# Tuning a nanobody against a DUF4157 protein

The target is a DUF4157 domain-containing protein from Micromonosporaceae.

Target sequence: MTTPPPPDPAPDPTAGPRGRPALRRWPLARSVLTAVNGTTLAGLAVAVLTGAKVRRGRHGILVAEGYRRKVPPATCFTVGSVIITRRSADWLLHEGRAELLAHESRHAGQYAVLGPLFWPAYWAACGYSYLMTGSYGSRNVFERHAGLERGGYADAPLRPWARKLSRNRNP

Starting nanobody, numbered sequentially along the chain: QVQLVESGGGLVRTGGSLRLSCAASGSISNIYSMKWYRQAPGLQREWIATILSSGRVYYASSVEGRFTGSRENEETVYLYLNNLEPEDTAVYYCEVLMYHDADEYWGQGTQVTVSS

All structures and binding outcomes here are computed predictions, not measurements.

## Mutant 1: p.His100Phe

Predicted affinity after p.His100Phe is essentially unchanged. In the binder's CDR3 loop, His100 rests against target Tyr153. Phenylalanine keeps that contact and adds target Pro73, while binder Tyr32 loses touch with target Ala154. Either ring seems acceptable, and the starting design remains the running best.

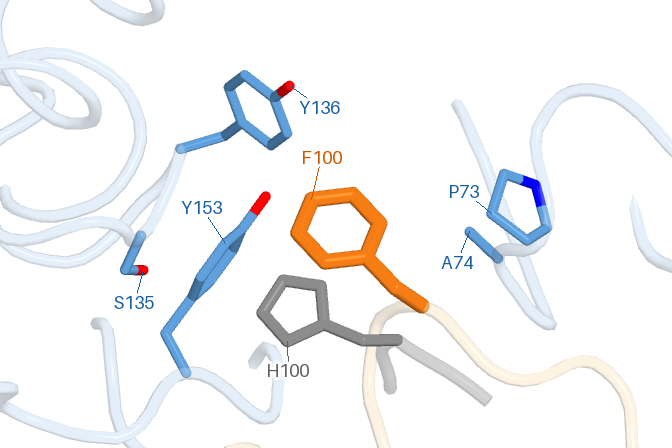
p.His100Phe near target Pro73 and Tyr153, with the old side chain gray, the new one orange and target residues blue. The close-ups each come from a single predicted structure, whose polar contacts are dashed; the text counts only contacts that most of the models share.

## Mutant 2: p.Tyr32Lys, p.Thr50Phe, p.His100Phe

This mutant combines p.Tyr32Lys, p.Thr50Phe and p.His100Phe, and its predicted binding is greatly diminished. No reliable complex emerges. In CDR1, Tyr32 had lain along target Gly152, Tyr153 and Ala154, hydrogen-bonding to the Ala154 backbone. In CDR2, Thr50 had only grazed target Gly96 and Glu99. Since Phe100 is tolerated alone, suspicion falls on the lost tyrosine ring, the added bulk at 50, or both.

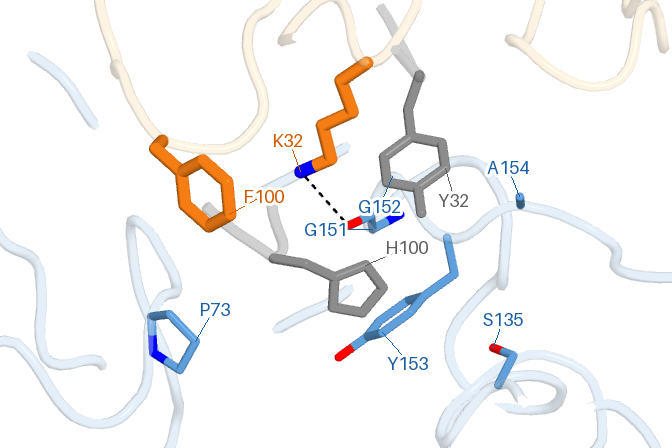
p.Tyr32Lys and p.His100Phe with target Pro73 and Gly151 to Ala154.

## Mutant 3: p.Tyr58His, p.Tyr99Phe, p.His100Gly

After p.Tyr58His, p.Tyr99Phe and p.His100Gly, modelled binding is sharply reduced. The binder's placement becomes uncertain. Its CDR2 residue Tyr58 had touched target Asp8 and Pro11, while CDR3's Tyr99 and His100 together covered target Gly151 to Tyr153. Glycine removes a side chain and may loosen the loop, but the three changes cannot be separated.

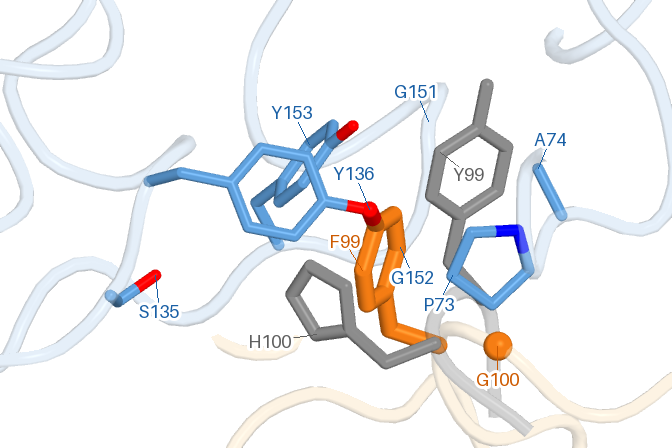
p.Tyr99Phe and p.His100Gly near target Pro73 and Gly151 to Tyr153.

## Mutant 4: p.Tyr99Ser

There is reason to expect that p.Tyr99Ser makes binding stronger. Binder Tyr99 had simply leaned on target Gly151 to Tyr153. Serine stays against Gly152 and Tyr153 and hydrogen-bonds to the Gly152 backbone through both its main chain and its hydroxyl. In this pose, a small residue probably lets the two backbones approach more closely. This becomes the running best.

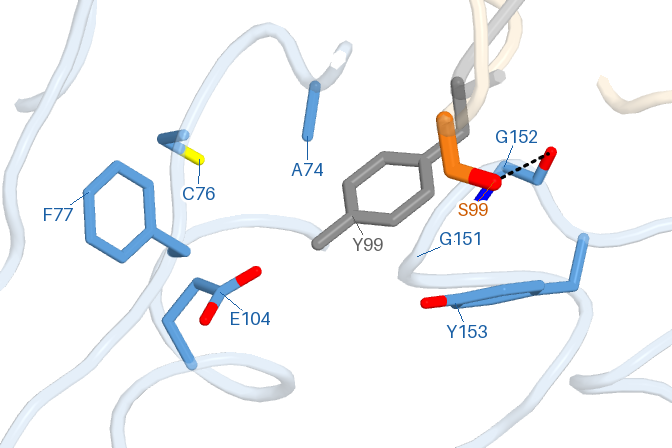
p.Tyr99Ser beside target Gly151, Gly152 and Tyr153.

## Mutant 5: p.Tyr58Phe, p.Ser99Tyr, p.Ala102Asp

Under p.Tyr58Phe, p.Ser99Tyr and p.Ala102Asp, predicted binding is far better. The binder shifts, and the restored Tyr99 takes on a different job. It replaces serine's bonds to target Gly152 with main-chain bonds to Thr75, nestles against Leu100 and Gly151, and hydrogen-bonds to Arg97 and Glu99. Next door, binder His100 gains a backbone bond with target Ala74.

In CDR3, Ala102 had touched target Arg86 and made a backbone bond to Arg87. Aspartate keeps the Arg86 contact, hydrogen-bonds to Thr75 and forms a salt bridge with Arg87, a natural match for this basic patch. Binder Phe58 meets target Ala10 and Pro11 just as tyrosine did.

The shift has costs: binder Glu104 loses its links to target Trp91 and Arg97, and binder Lys35 comes close to the like-charged Arg97. All three changes enter the running best.

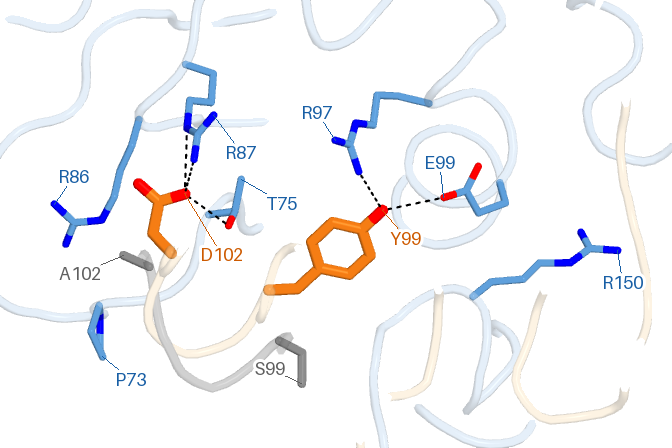
p.Ser99Tyr and p.Ala102Asp among target Thr75, Arg86, Arg87, Arg97 and Glu99.

## Mutant 6: p.His100Ile, p.Asp101Thr

Predicted affinity after p.His100Ile and p.Asp101Thr is improved. Isoleucine retains histidine's backbone bond with target Ala74 and its contact with Tyr153, but gives up hydrogen bonds to Gly151 and Gly152. Thr101, like the aspartate before it, only brushes target Pro73 and Ala74. Binder Tyr99 settles against target Thr75, while binder Tyr32 leaves Tyr153 and Ala154.

These contacts do not readily explain the gain. Two beta-branched residues might favor an extended CDR3 backbone, though neither is tested alone. Both join the running best.

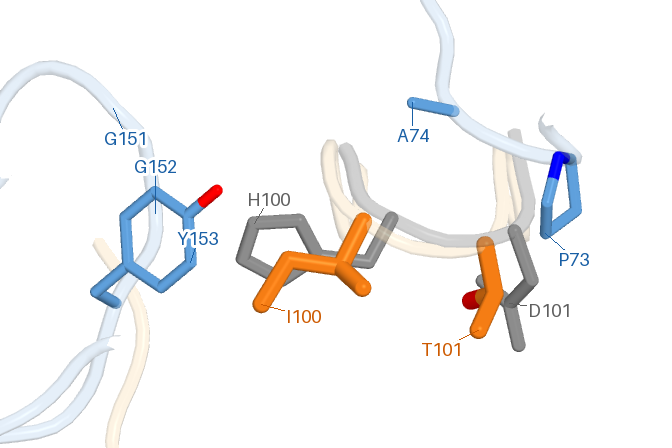
p.His100Ile and p.Asp101Thr near target Pro73, Ala74 and Tyr153.

## Mutant 7: p.Ala102 restored by p.Asp102Ala

With p.Asp102Ala, computed binding is greatly diminished. Alanine still touches target Thr75 and Arg86 and makes a backbone bond to Arg87. However, it cannot supply aspartate's salt bridge to Arg87 or its side-chain hydrogen bond to Thr75. Smaller contacts come and go elsewhere. This single change isolates the value of Asp102, which most likely lies in its carboxylate. The running best stays mutant 6.

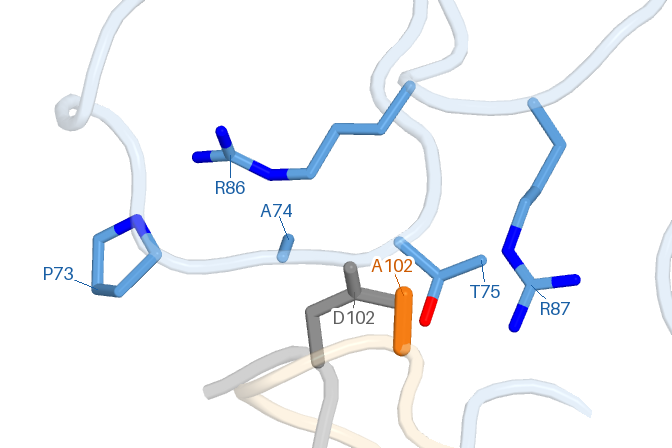
p.Asp102Ala beside target Thr75, Arg86 and Arg87.

## Mutant 8: p.Asp102Ala, p.Glu104Ala

After p.Asp102Ala and p.Glu104Ala, binding is predicted to be much reduced. The complex no longer has a dependable arrangement. Both CDR3 acids had formed salt bridges with target Arg87, so this mutant removes both of those partners. Losing Asp102 is already very costly, which leaves Glu104's share unclear.

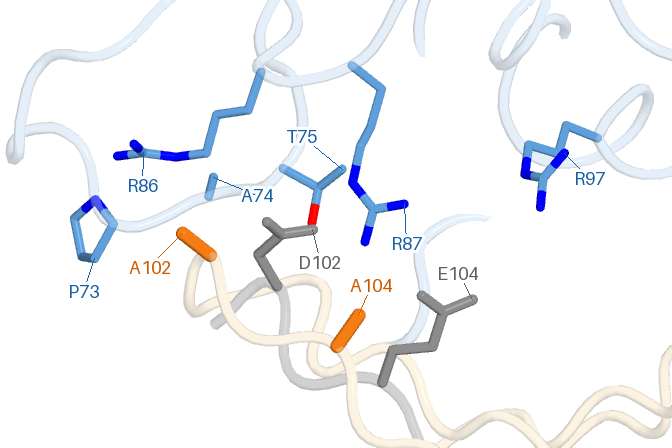
p.Asp102Ala and p.Glu104Ala near target Thr75, Arg86 and Arg87.

## Mutant 9: p.Phe58Asp

We can expect p.Phe58Asp to make binding neither stronger nor weaker. In the running best, binder Phe58 only skims target Glu99 and Arg150. Aspartate puts a negative charge near Glu99 without an evident penalty, suggesting that this position now contributes little. Phe58 stays.

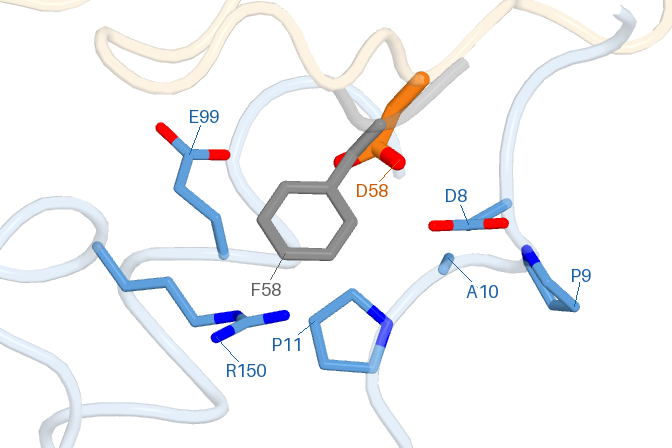
p.Phe58Asp with target Asp8 to Pro11, Glu99 and Arg150.

## Mutant 10: p.Lys35Asn, p.Met98Leu, p.Tyr99Glu

Under p.Lys35Asn, p.Met98Leu and p.Tyr99Glu, predicted binding is far worse. The binder finds no convincing position. Its CDR1 residue Lys35 had formed a salt bridge with target Glu99 and a hydrogen bond to the Gly96 backbone. Asparagine cannot keep the bridge. Glutamate at binder position 99 removes the ring and could bring a repelling charge toward that same target acid. Binder Met98 had only slight contact with target Thr75, making it a less obvious cause.

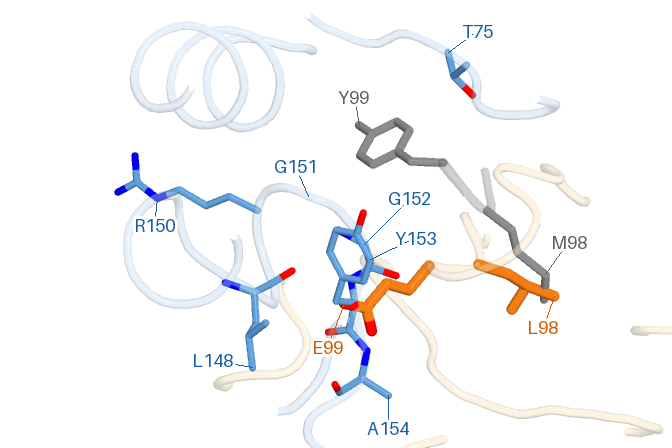
p.Tyr99Glu and p.Met98Leu laid onto the earlier pose, near target Thr75 and Arg150 to Tyr153.

## Mutant 11: p.Ser53Val

Modelled affinity after p.Ser53Val is about the same. In CDR2, Ser53 hydrogen-bonds to target Glu149 through both its backbone and its side chain. Valine keeps only the backbone bond. The hydroxyl appears dispensable, perhaps because binder Ser54 also holds Glu149. The running best retains serine.

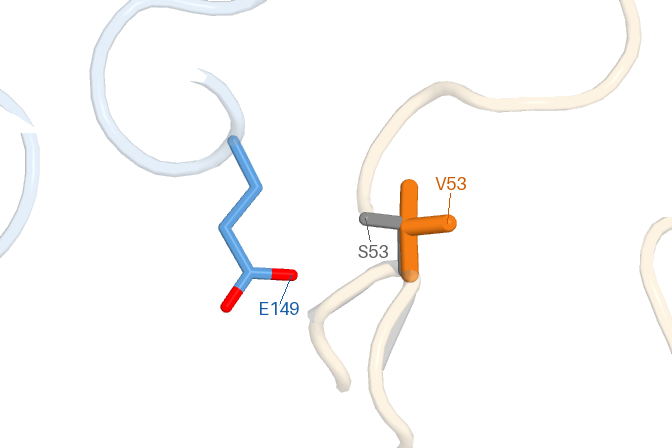
p.Ser53Val beside target Glu149, with the old binder laid onto the new pose.

## Mutant 12: p.Ile100Tyr, p.Glu104Asp

This mutant carries p.Ile100Tyr and p.Glu104Asp, and its predicted binding is diminished. Binder Tyr100 loses isoleucine's backbone bond with target Ala74 and makes only glancing contact with Pro73, Ala74 and Tyr153. The shorter Asp104 still bridges to target Arg87, while binder Ser53 loses its backbone bond to Glu149. Poorer seating at 100 is a plausible cause, though rings as such need not be the problem, given the earlier histidine and phenylalanine.

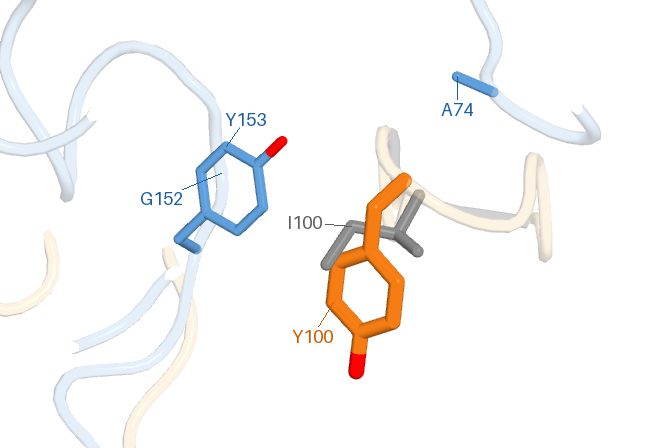
p.Ile100Tyr near target Ala74, Gly152 and Tyr153.

## Mutant 13: p.Thr50Ile, p.Leu52Trp, p.Glu95Ala

After p.Thr50Ile, p.Leu52Trp and p.Glu95Ala, computed binding is steeply reduced. No trustworthy fit is found. In CDR2, Thr50 had sat lightly by target Gly96 and Glu99, and Leu52 against Glu149, so larger residues may crowd the interface. Alanine also removes the salt bridge from CDR3's Glu95 to target Arg97. Any of these could be responsible.

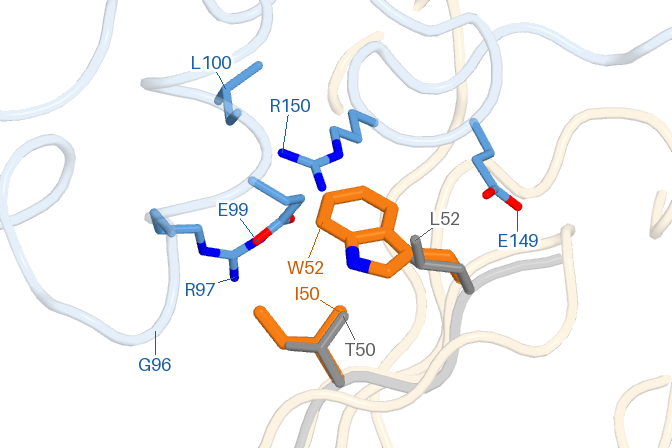
p.Leu52Trp and p.Thr50Ile laid onto the earlier pose, near target Gly96, Glu99 and Glu149.

## Mutant 14: p.Asn30Asp, p.Tyr99Phe, p.Thr101Gly

Together, p.Asn30Asp, p.Tyr99Phe and p.Thr101Gly are expected to make binding weaker. Binder Phe99 keeps the main-chain bonds to target Thr75 and the contacts with Leu100 and Gly151, but has no hydroxyl to offer Arg97 and Glu99. In CDR1, Asp30 sits more loosely by target Ala154 than asparagine did, and binder Ser53 lets go of Glu149.

Binder Gly101 and Tyr32 gain backbone bonds with target Pro73 and Gly152 respectively, which is not enough to compensate. The missing hydroxyl may matter in this pose, but it is not isolated.

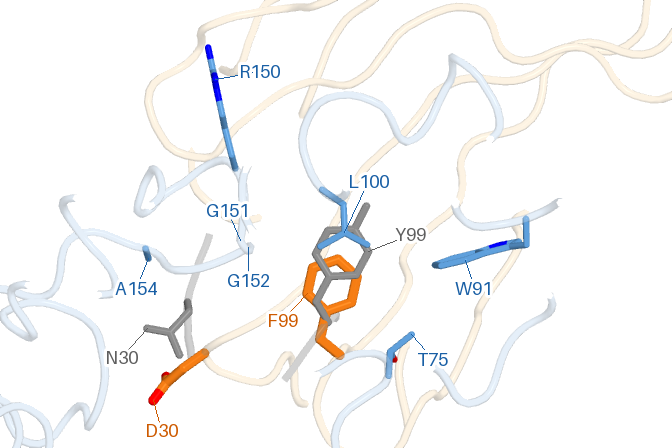
p.Tyr99Phe and p.Asn30Asp with target Thr75, Leu100, Gly151 and Ala154.

## Mutant 15: p.Tyr32His

Under p.Tyr32His, predicted binding is largely unaffected. Binder Tyr32 has by now withdrawn to a faint contact with target Gly152, and histidine does the same. There seems little left here to disturb, and the running best stands.

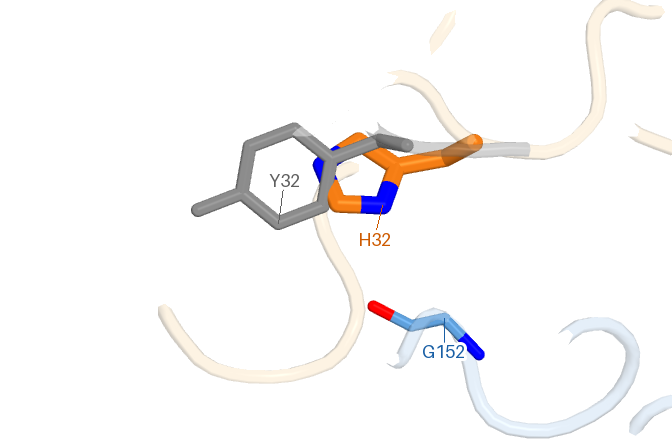
p.Tyr32His beside target Gly152.

## What the target wants

The best design overall is mutant 6, which has a confidently modelled interface and is predicted to bind far better than the start. It carries p.Tyr58Phe, p.His100Ile, p.Asp101Thr and p.Ala102Asp, with the original tyrosine back at 99.

Final sequence: QVQLVESGGGLVRTGGSLRLSCAASGSISNIYSMKWYRQAPGLQREWIATILSSGRVFYASSVEGRFTGSRENEETVYLYLNNLEPEDTAVYYCEVLMYITDDEYWGQGTQVTVSS

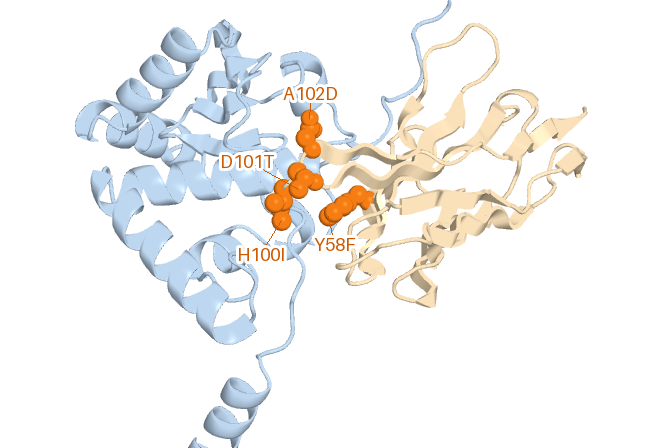
The final complex, with the target pale blue, the binder pale orange and side chains that differ from the start as orange spheres.

The predictions favor an interface centered on CDR3. The clearest preference is for aspartate at binder position 102, facing target Thr75 and Arg87, with a second acid at 104. In the final pose, tyrosine suits position 99, where its ring meets target Leu100 and its hydroxyl can reach Arg97 and Glu99. The Ile100 and Thr101 pair is favored, with the backbones of 99 and 100 bonded to target Thr75 and Ala74.

The supporting contacts are not tested singly. Binder Lys35 pairs with target Glu99, binder Glu95 and framework Tyr37 hold Arg97, and binder Leu52 and Ser54 meet Glu149. Binder Leu97 and framework Trp47 add nonpolar bulk against target Trp91 and Gly96 respectively. Positions 32, 53 and 58 tolerate the substitutions tried in the final design.

Above all, the predictions argue against stripping the acid from 102. They also suggest caution with combinations that enlarge 50 or 52, break the salt bridges at 35 or 95, or remove the Tyr99 hydroxyl in this pose.